# Antibody Fv design against a Neobatrachia THD domain-containing protein

Target sequence: MCSTATRGSRRNTLEWRSEDDVAFIQKMEQPMSTTLVAPRPGLYYIYCQVGFVGTDTHLLLLSQVLTWDEATNQNVSLILGTESVSAPPWRASLTLGGLVHLQGEQRLYVHVSHPQFVDYSEGKTFFGVIKIS

Starting Fv, numbered sequentially along each chain: VH: EVQLQESGAELVRPGTSVKMSCKAAGYTFTDNDIGWVKQRPGHGLEWIGDISPEKGEINYNEKFKGKATLTADTSSSTAYMQLSSLTSEDSALYYCAREDYKYSPALGYWGQGTLVTVSA VL: DIVMTQSPASLSASVGETVTITCRASENILFFLTWYQQKQGKSPQLLVYNANELAEGVPSRFSGSGSGTQFSLKINSLQPEDFGSYYCQHSDIFTITFGTGTKLEIK

Predicted starting complex, target first:
């Protein structure tokens, strides 16, 4: 399944639109524009790319995939990436992926350091989850 | 210029409700979330919750669930907060603030505050 | 829930001095820390975001630093207009948490 970012954010958390039901992935639940929910427990491959474009000098860009841990009432970082940018104009692409065990009904969202620099061009910023088992 | 104009001070009795407003100007109201913050003298700042005017999505601080109700009216570019079952603990200055995606994660623009006094 | 603790709770300093205010988070918040200034009788105003990035219009005598759980706001060469209270703040997708506050008095 592939979700594309929509313009806007909520506390540095990107908002997603599921453009289509992907034939090889079951439909994810989306209770909020920022959140995707893994409906069943299992092993998942999570992939996320956030494109950035800007002109500010000497920034540290960060993107991460978070989950909410109901047992401890806190956020847990599943996958995190950073990139320093220095010379304007710059473009960056933080591509993240990993295998993660998820509980059923587990919330997933993408957090970034500079939502104002996110590149919403086609193919630049997307978020997806594939159930492996 | 971005401006958030809050409604005037309220003197109310315990056990009643109060509804305050936050009128936005100088930007497209649906572009940003509106947050609400409580400040009692000597107690600093305490976040109550926020609302997305575009989507109607709301987050509450768990402490204020059942106490505060957030709404927004896009036709008037106005956010509202209602406080219910008022007690003396609810006497405070209440701010609305715009969440600004440029200043991550920050409340970039603030209203002037609405003073609520709960008195028997 | 995350707890944000500031120190000192209050401090007095003279015009021209340099002061440092600290903020400690109960857990790692990376660099996602914001500083606000609140002058007496006024609304809070944004000073620093992402720990060390100045908001527009903020004088360069203000600087933020830190990451993880320890953060500082430094004010070089204090001016009379710097009097007031200072708050740190962190947020995630669901919650916003303010620090306990630091009151800065100018002698």
């Amino acid at each position: 399944m592939c979700s594309t970012a929509t313009r806007g954010s909520r506390r540095n958390t990107l908002e997603w639109r599921s453009e289509d039901d992907v034939a090889f992935i079951q439909k994810m639940e989306q209770p909020m524009s920022t959140t995707l929910v893994a409906p069943r427990p299992g092993l998942y491959y999570i992939y996320c790319q956030v494109g950035f474009v800007g002109t500010d000098t000497h920034l540290l860009l960060l993107s991460q995939v978070l989950t909410w841990d109901e047992a401890t009432n806190q956020n847990v970082s599943l996958i995190l990436g950073t990139e320093s940018v220095s010379a304007p104009p710059w473009r960056a692409s933080l591509t993240l992926g990993g295998l993660v065990h998820l509980q059923g009904e587990q919330r997933l969202y993408v957090h970034v350091s500079h939502p104002q620099f996110v590149d919403y061009s086609e193919g630049k910023t997307f978020f997806g989850v594939i159930k492996i088992s | 210029e971005v401006q958030l104009q809050e409604s005037g001070a309220e003197l109310v009795r315990p056990g009643t409700s109060v509804k305050m407003s936050c009128k936005a100007a100088g930007y497209t109201f649906t572009d940003n979330d509106i947050g609400w913050v409580k400040q009692r003298p000597g107690h600093g700042l305490e976040w109550i919750g926020d609302i997305s005017p575009e989507k109607g999505e709301i987050n509450y601080n768990e402490k204020f669930k059942g106490k505060a109700t957030l709404t927004a009216d896009t036709s008037s570019s106005t956010a509202y907060m209602q406080l219910s079952s008022l007690t003396s603990e609810d006497s405070a200055l209440y701010y609305c603030a715009r969440e600004d995606y440029k200043y991550s994660p920050a409340l970039g623009y603030w209203g002037q505050g609405t003073l609520v006094t709960v008195s028997a | 829930d995350i707890v944000m603790t500031q120190s000192p709770a209050s401090l007095s300093a003279s015009v021209g001095e340099t002061v440092t205010i600290t903020c400690r988070a109960s857990e790692n918040i990376l660099f996602f820390l914001t500083w606000y200034q609140q002058k007496q009788g006024k609304s809070p105003q944004l000073l620093v975001y992402n720990a060390n990035e100045l908001a527009e219009g903020v004088p360069s005598r203000f600087s933020g630093s830190g990451s993880g759980t320890q953060f500082s706001l430094k004010i070089n060469s204090l001016q009379p207009e710097d009097f007031g209270s200072y708050y740190c703040q962190h947020s995630d997708i669901f919650t916003i948490t303010f620090g306990t506050g630091t009151k800065l008095e100018i002698k």

All structures, gains, losses and ties described here are computational estimates, not measurements.

## 1. VH K102N and VL E53Q/I93V

With these substitutions, the predicted hold on the target loosened relative to the starting design, the first reference. VH K102 had hydrogen-bonded to target Q116 through its backbone, VL E53 had bonded to target H114, and VL I93 had packed against target T13, T34 and Y109. The variant gave no reliable pose, so the loss could not be traced to either removed charge or to the smaller valine.

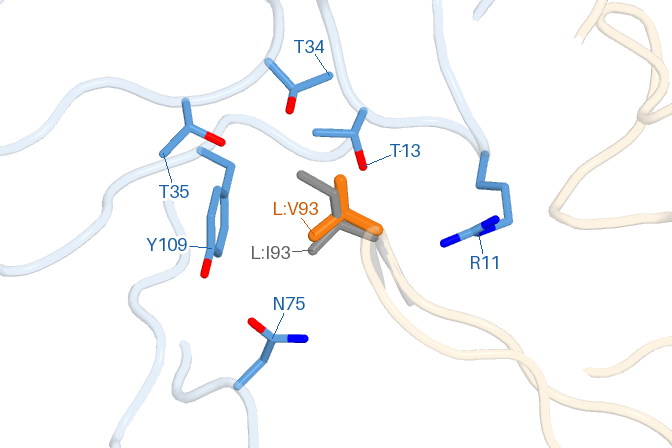
VL I93V is shown near target T13, T34 and Y109, with the old side chain gray, the new one orange and target residues blue. These views use one predicted model apiece and draw its polar contacts as dashes; the text counts only contacts that most of the models share.

## 2. VH S104G/P105S and VL L30Y

For this combination, the computed binding verdict was neutral, and the reference stayed. In CDR-H3, G104 gave up serine's hydrogen bond to target N12 and its packing on P115, while VH S105 added bonds to the backbone of target R11 and N12. VL Y30 kept leucine's contact with target L80 and also reached S77. The gains and losses may have cancelled.

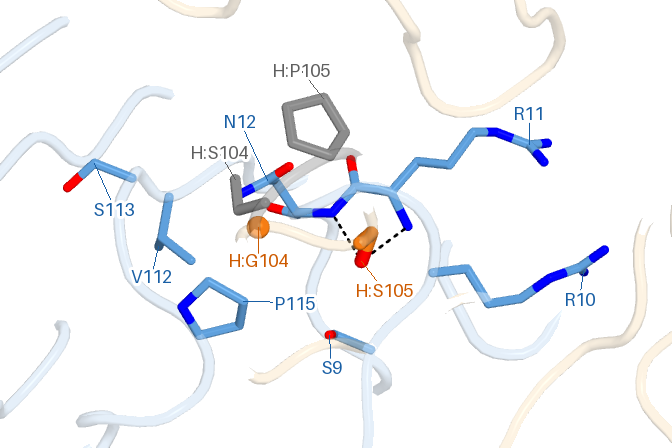
VH S104G/P105S is shown beside target R11, N12 and P115.

## 3. VH D33E/D50N

Predicted binding of this variant fell far behind the reference. VH D33 had formed a salt bridge with target R10, and VH D50 with both R10 and R11. No dependable pose emerged. Lengthening one acid and neutralizing the other probably spoiled the fit to this arginine pair, though their effects were not separated.

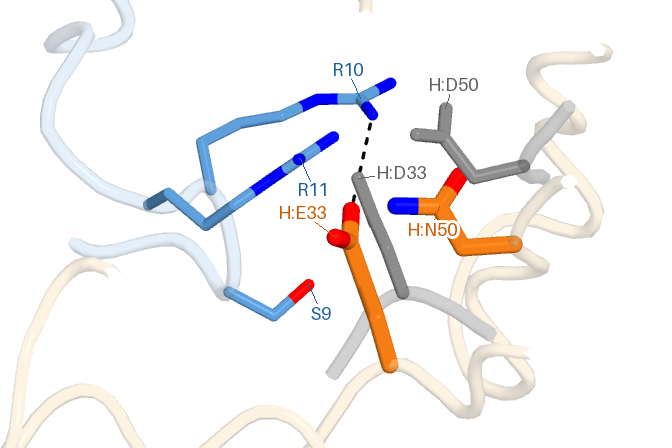
VH D33E/D50N is shown with target S9, R10 and R11.

## 4. VH S104N and VL F31L/T95Q

These substitutions made the modelled binder much less sticky toward the target. VH S104 had lain against target N12 and P115, VL F31 had packed on target L60, L62 and S113, and VL T95 had only grazed target R11. Crowding by the larger asparagine was one possible cause, but the variant could not be placed reliably enough to tell.

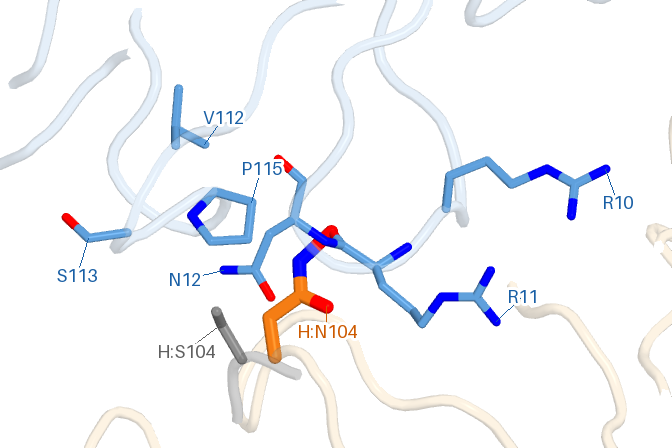
VH S104N is shown near target N12 and P115.

## 5. VH K102R and VL S91E

With this pair present, the predicted hold tightened, and the variant became the reference. VH R102 retained the backbone hydrogen bond to target Q116. In CDR-L3, S91 had scarcely reached target R11, whereas VL E91 packed against it and formed a salt bridge. A longer, negative side chain meeting the arginine was the likeliest benefit, although VH D33 also gained contacts with target S9.

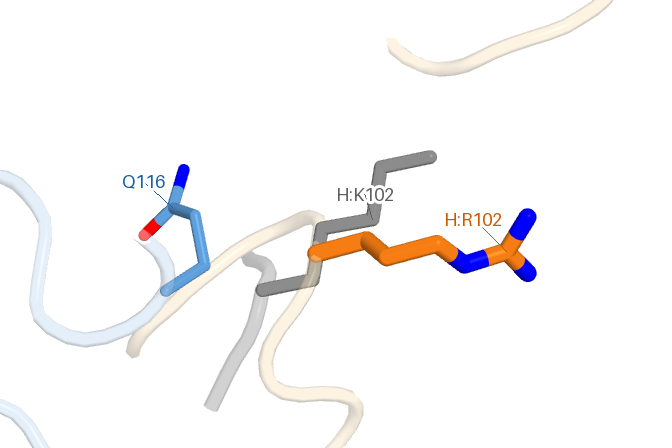
VH K102R is shown beside target Q116.

## 6. VH E57D/Y101W/S104I

Here the computed verdict was strongly unfavorable. In CDR-H2, E57 had packed on target M32 and hydrogen-bonded to S33, and the shorter aspartate hardly reached either. VH W101 lay against target S9, R10 and R11 instead of Q116, while VH I104 lost serine's contacts with target N12 and P115. The new aromatic packing apparently could not offset the lost hydrogen bonds.

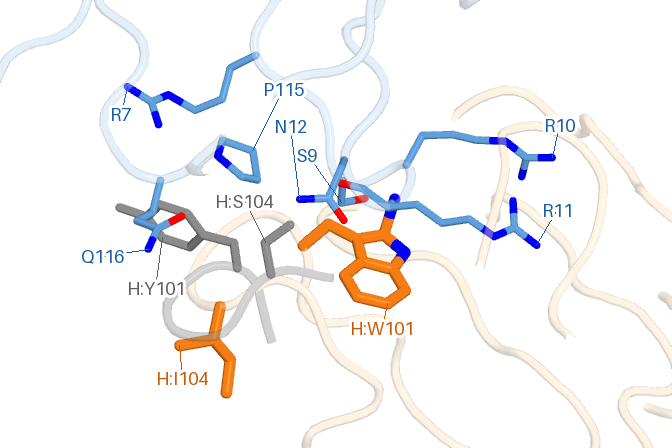
VH Y101W/S104I is shown with target S9 to N12, P115 and Q116.

## 7. VH D100S/Y103S and VL I93L

This variant surpassed the reference in predicted binding and replaced it. Neither VH D100 nor VH Y103 had made steady contact, and of the two serines only S100 brushed target S9 to R11. VL L93 kept isoleucine's packing on target N75 and Y109 and gained L66, but lost H111 and a backbone bond to R11. Leucine's shape may have suited this partly hydrophobic strand surface. The serines may also have helped indirectly, since VH R102 now reached target R7.

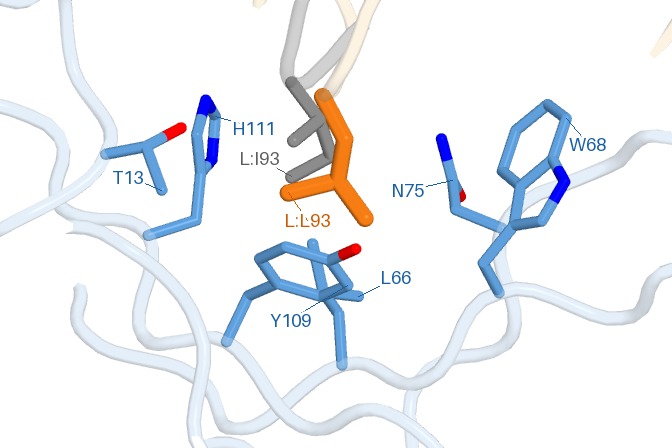
VL I93L is shown among target L66, N75, Y109 and H111.

## 8. VL E91S/L93I

Restoring these two starting residues left the binder far less sticky in the prediction, with no trustworthy pose. The change removed the acid that paired with target R11 and the leucine that packed on target L66, N75 and Y109. This suggested that at least one of the two CDR-L3 residues mattered greatly to the reference.

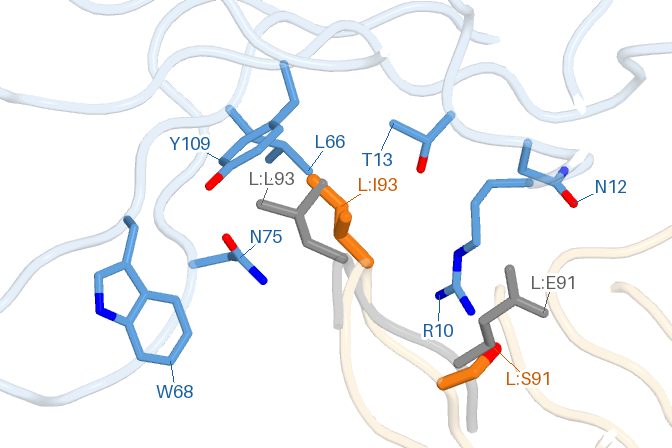
VL E91S/L93I is shown with target N12, L66, N75 and Y109.

## 9. VH E99D/R102P and VL F31I

With these three substitutions, the modelled hold tightened, and all were carried into a new reference. VH D99 lost glutamate's salt bridge to target R11, and VH P102 lost arginine's packing on target R7 and Y120. VL I31 only skimmed target S113, where phenylalanine had also covered L60 and L62. Although VH Y101 gained packing on target R10 and Q116, the contacts did not explain the improvement. Proline may have stiffened CDR-H3 in a useful shape.

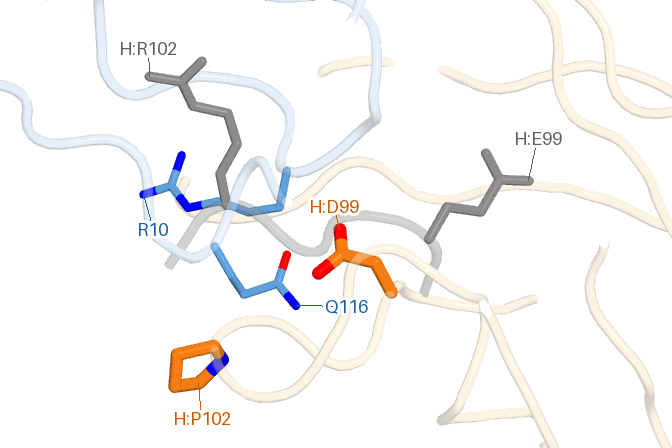
VH E99D/R102P is shown near target R10 and Q116, with the old binder laid onto the new pose.

## 10. VH A106L and VL T95F

The predicted verdict on this pair was unfavorable. Neither original residue had steady target contact; VH L106 just brushed target N12, and VL F95 made no lasting contact. Elsewhere, VL L93 lost target L66 and VL F94 lost target Y109. The added bulk may have displaced useful neighbors.

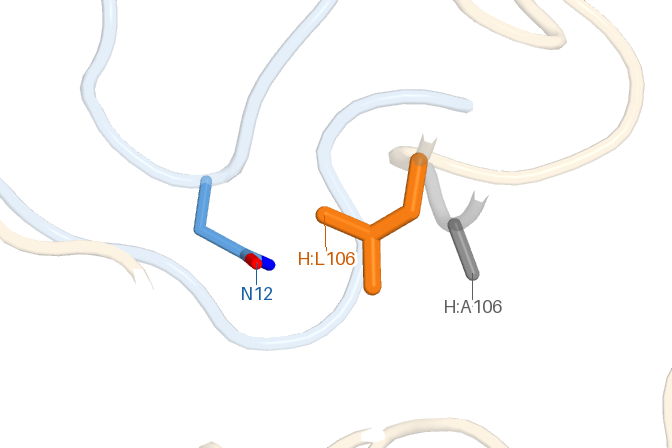
VH A106L is shown beside target N12.

## 11. VH K55T/I58R/Y101M

Computed binding resembled that of the reference, which was kept. VH T55 lost lysine's salt bridge to target E15 and packing on S33, and VH R58 lost isoleucine's faint contact with target M32. The flexible VH M101 preserved tyrosine's packing on target R10 and Q116 and added P115. This, with new hydrogen bonds from VL Y49 to target N12 and S113, may have compensated.

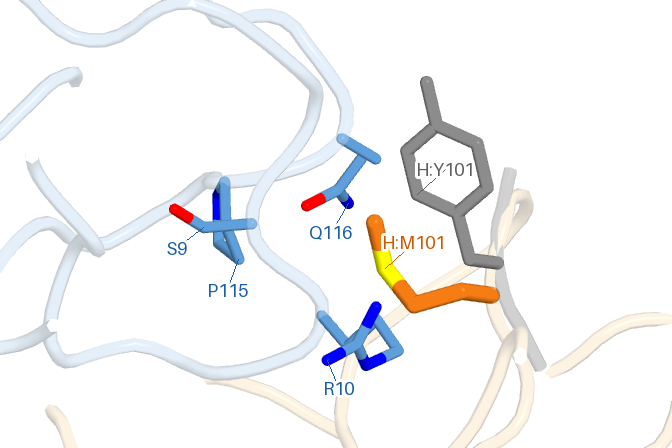
VH Y101M is shown with target R10, P115 and Q116.

## 12. VH D31T/I58Y and VL F32I

These substitutions rendered the modelled binder less sticky. VH T31 exchanged a salt bridge with target R7 for a backbone bond to R10, and VH Y58 made no steady contact. In CDR-L1, F32 had spanned target N12, L62, H111, V112 and S113, but isoleucine reached only H111 and S113. Losing the broad ring was a plausible cause, especially as VH E54 took over the bridge to target R7.

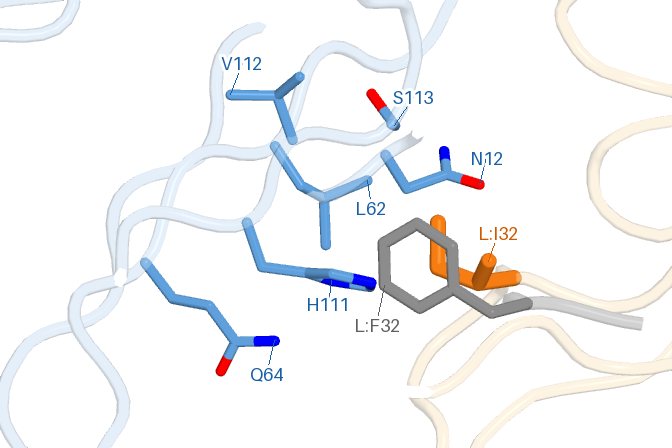
VL F32I is shown against target N12, L62 and H111 to S113.

## 13. VH D31R/P105E and VL N50G

With this set present, the predicted hold loosened sharply, and no credible pose was found. VH D31R put a positive charge where an acid had paired with target R7. VH P105E replaced a compact ring packed on target R11, N12 and P115. VL N50G removed the side chain of a residue hydrogen-bonded to target S113 and H114. Any of the three could have contributed.

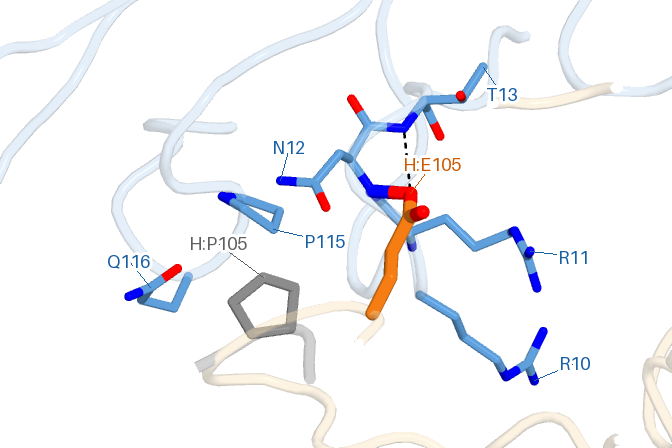
VH P105E is shown near target R11, N12 and P115.

## 14. VH E54Q/Y101S/P102A

The computed verdict on this variant was unfavorable. VH positions 54 and 102 remained marginal contacts with target R7 and Q116, respectively. VH S101 barely reached target R10 and Q116, on which tyrosine had packed. The lost side-chain bulk probably contributed, as might the greater loop flexibility without proline.

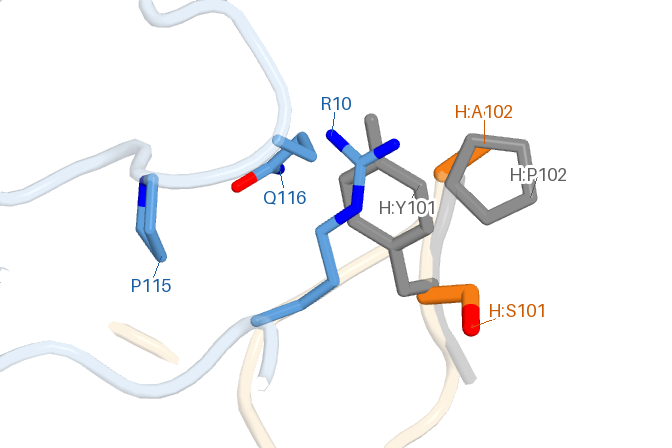
VH Y101S/P102A is shown with target R10, P115 and Q116.

## What the target wants from a binder

Variant 9 was the best design, carrying VH E99D/D100S/K102P/Y103S and VL F31I/S91E/I93L. It was predicted to bind far better than the start, with moderate confidence in its interface.

Final sequence: VH: EVQLQESGAELVRPGTSVKMSCKAAGYTFTDNDIGWVKQRPGHGLEWIGDISPEKGEINYNEKFKGKATLTADTSSSTAYMQLSSLTSEDSALYYCARDSYPSSPALGYWGQGTLVTVSA VL: DIVMTQSPASLSASVGETVTITCRASENILIFLTWYQQKQGKSPQLLVYNANELAEGVPSRFSGSGSGTQFSLKINSLQPEDFGSYYCQHEDLFTITFGTGTKLEIK

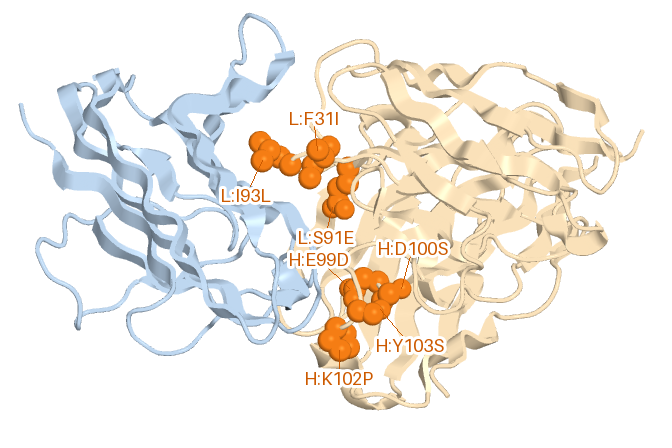
The whole final complex is shown with the target pale blue, the binder pale orange and side chains that differ from the start as orange spheres.

Because substitutions were always combined, preferences at single positions remain inferences. The predictions favored acids facing the target's arginine-rich loop: VH D50 and VL E91 at R11, and VH D31 at R7. On the target's strands they favored hydrophobic packing, with the aromatic VL F32 over L62 and H111 to S113, and VL L93 and F94 at Y109. Polar contacts came from VL N50 and E53 at target H114, and from the long VH E57 at target S33. VH 101 appeared to need a sizeable side chain, such as tyrosine or methionine, between target R10 and Q116.

The predictions argued against removing or reversing those acidic charges, shortening VH E57, shrinking VL F32, or enlarging VH S104 and A106. They did not simply reward more contacts, since the best design improved while giving up a salt bridge and some aromatic packing.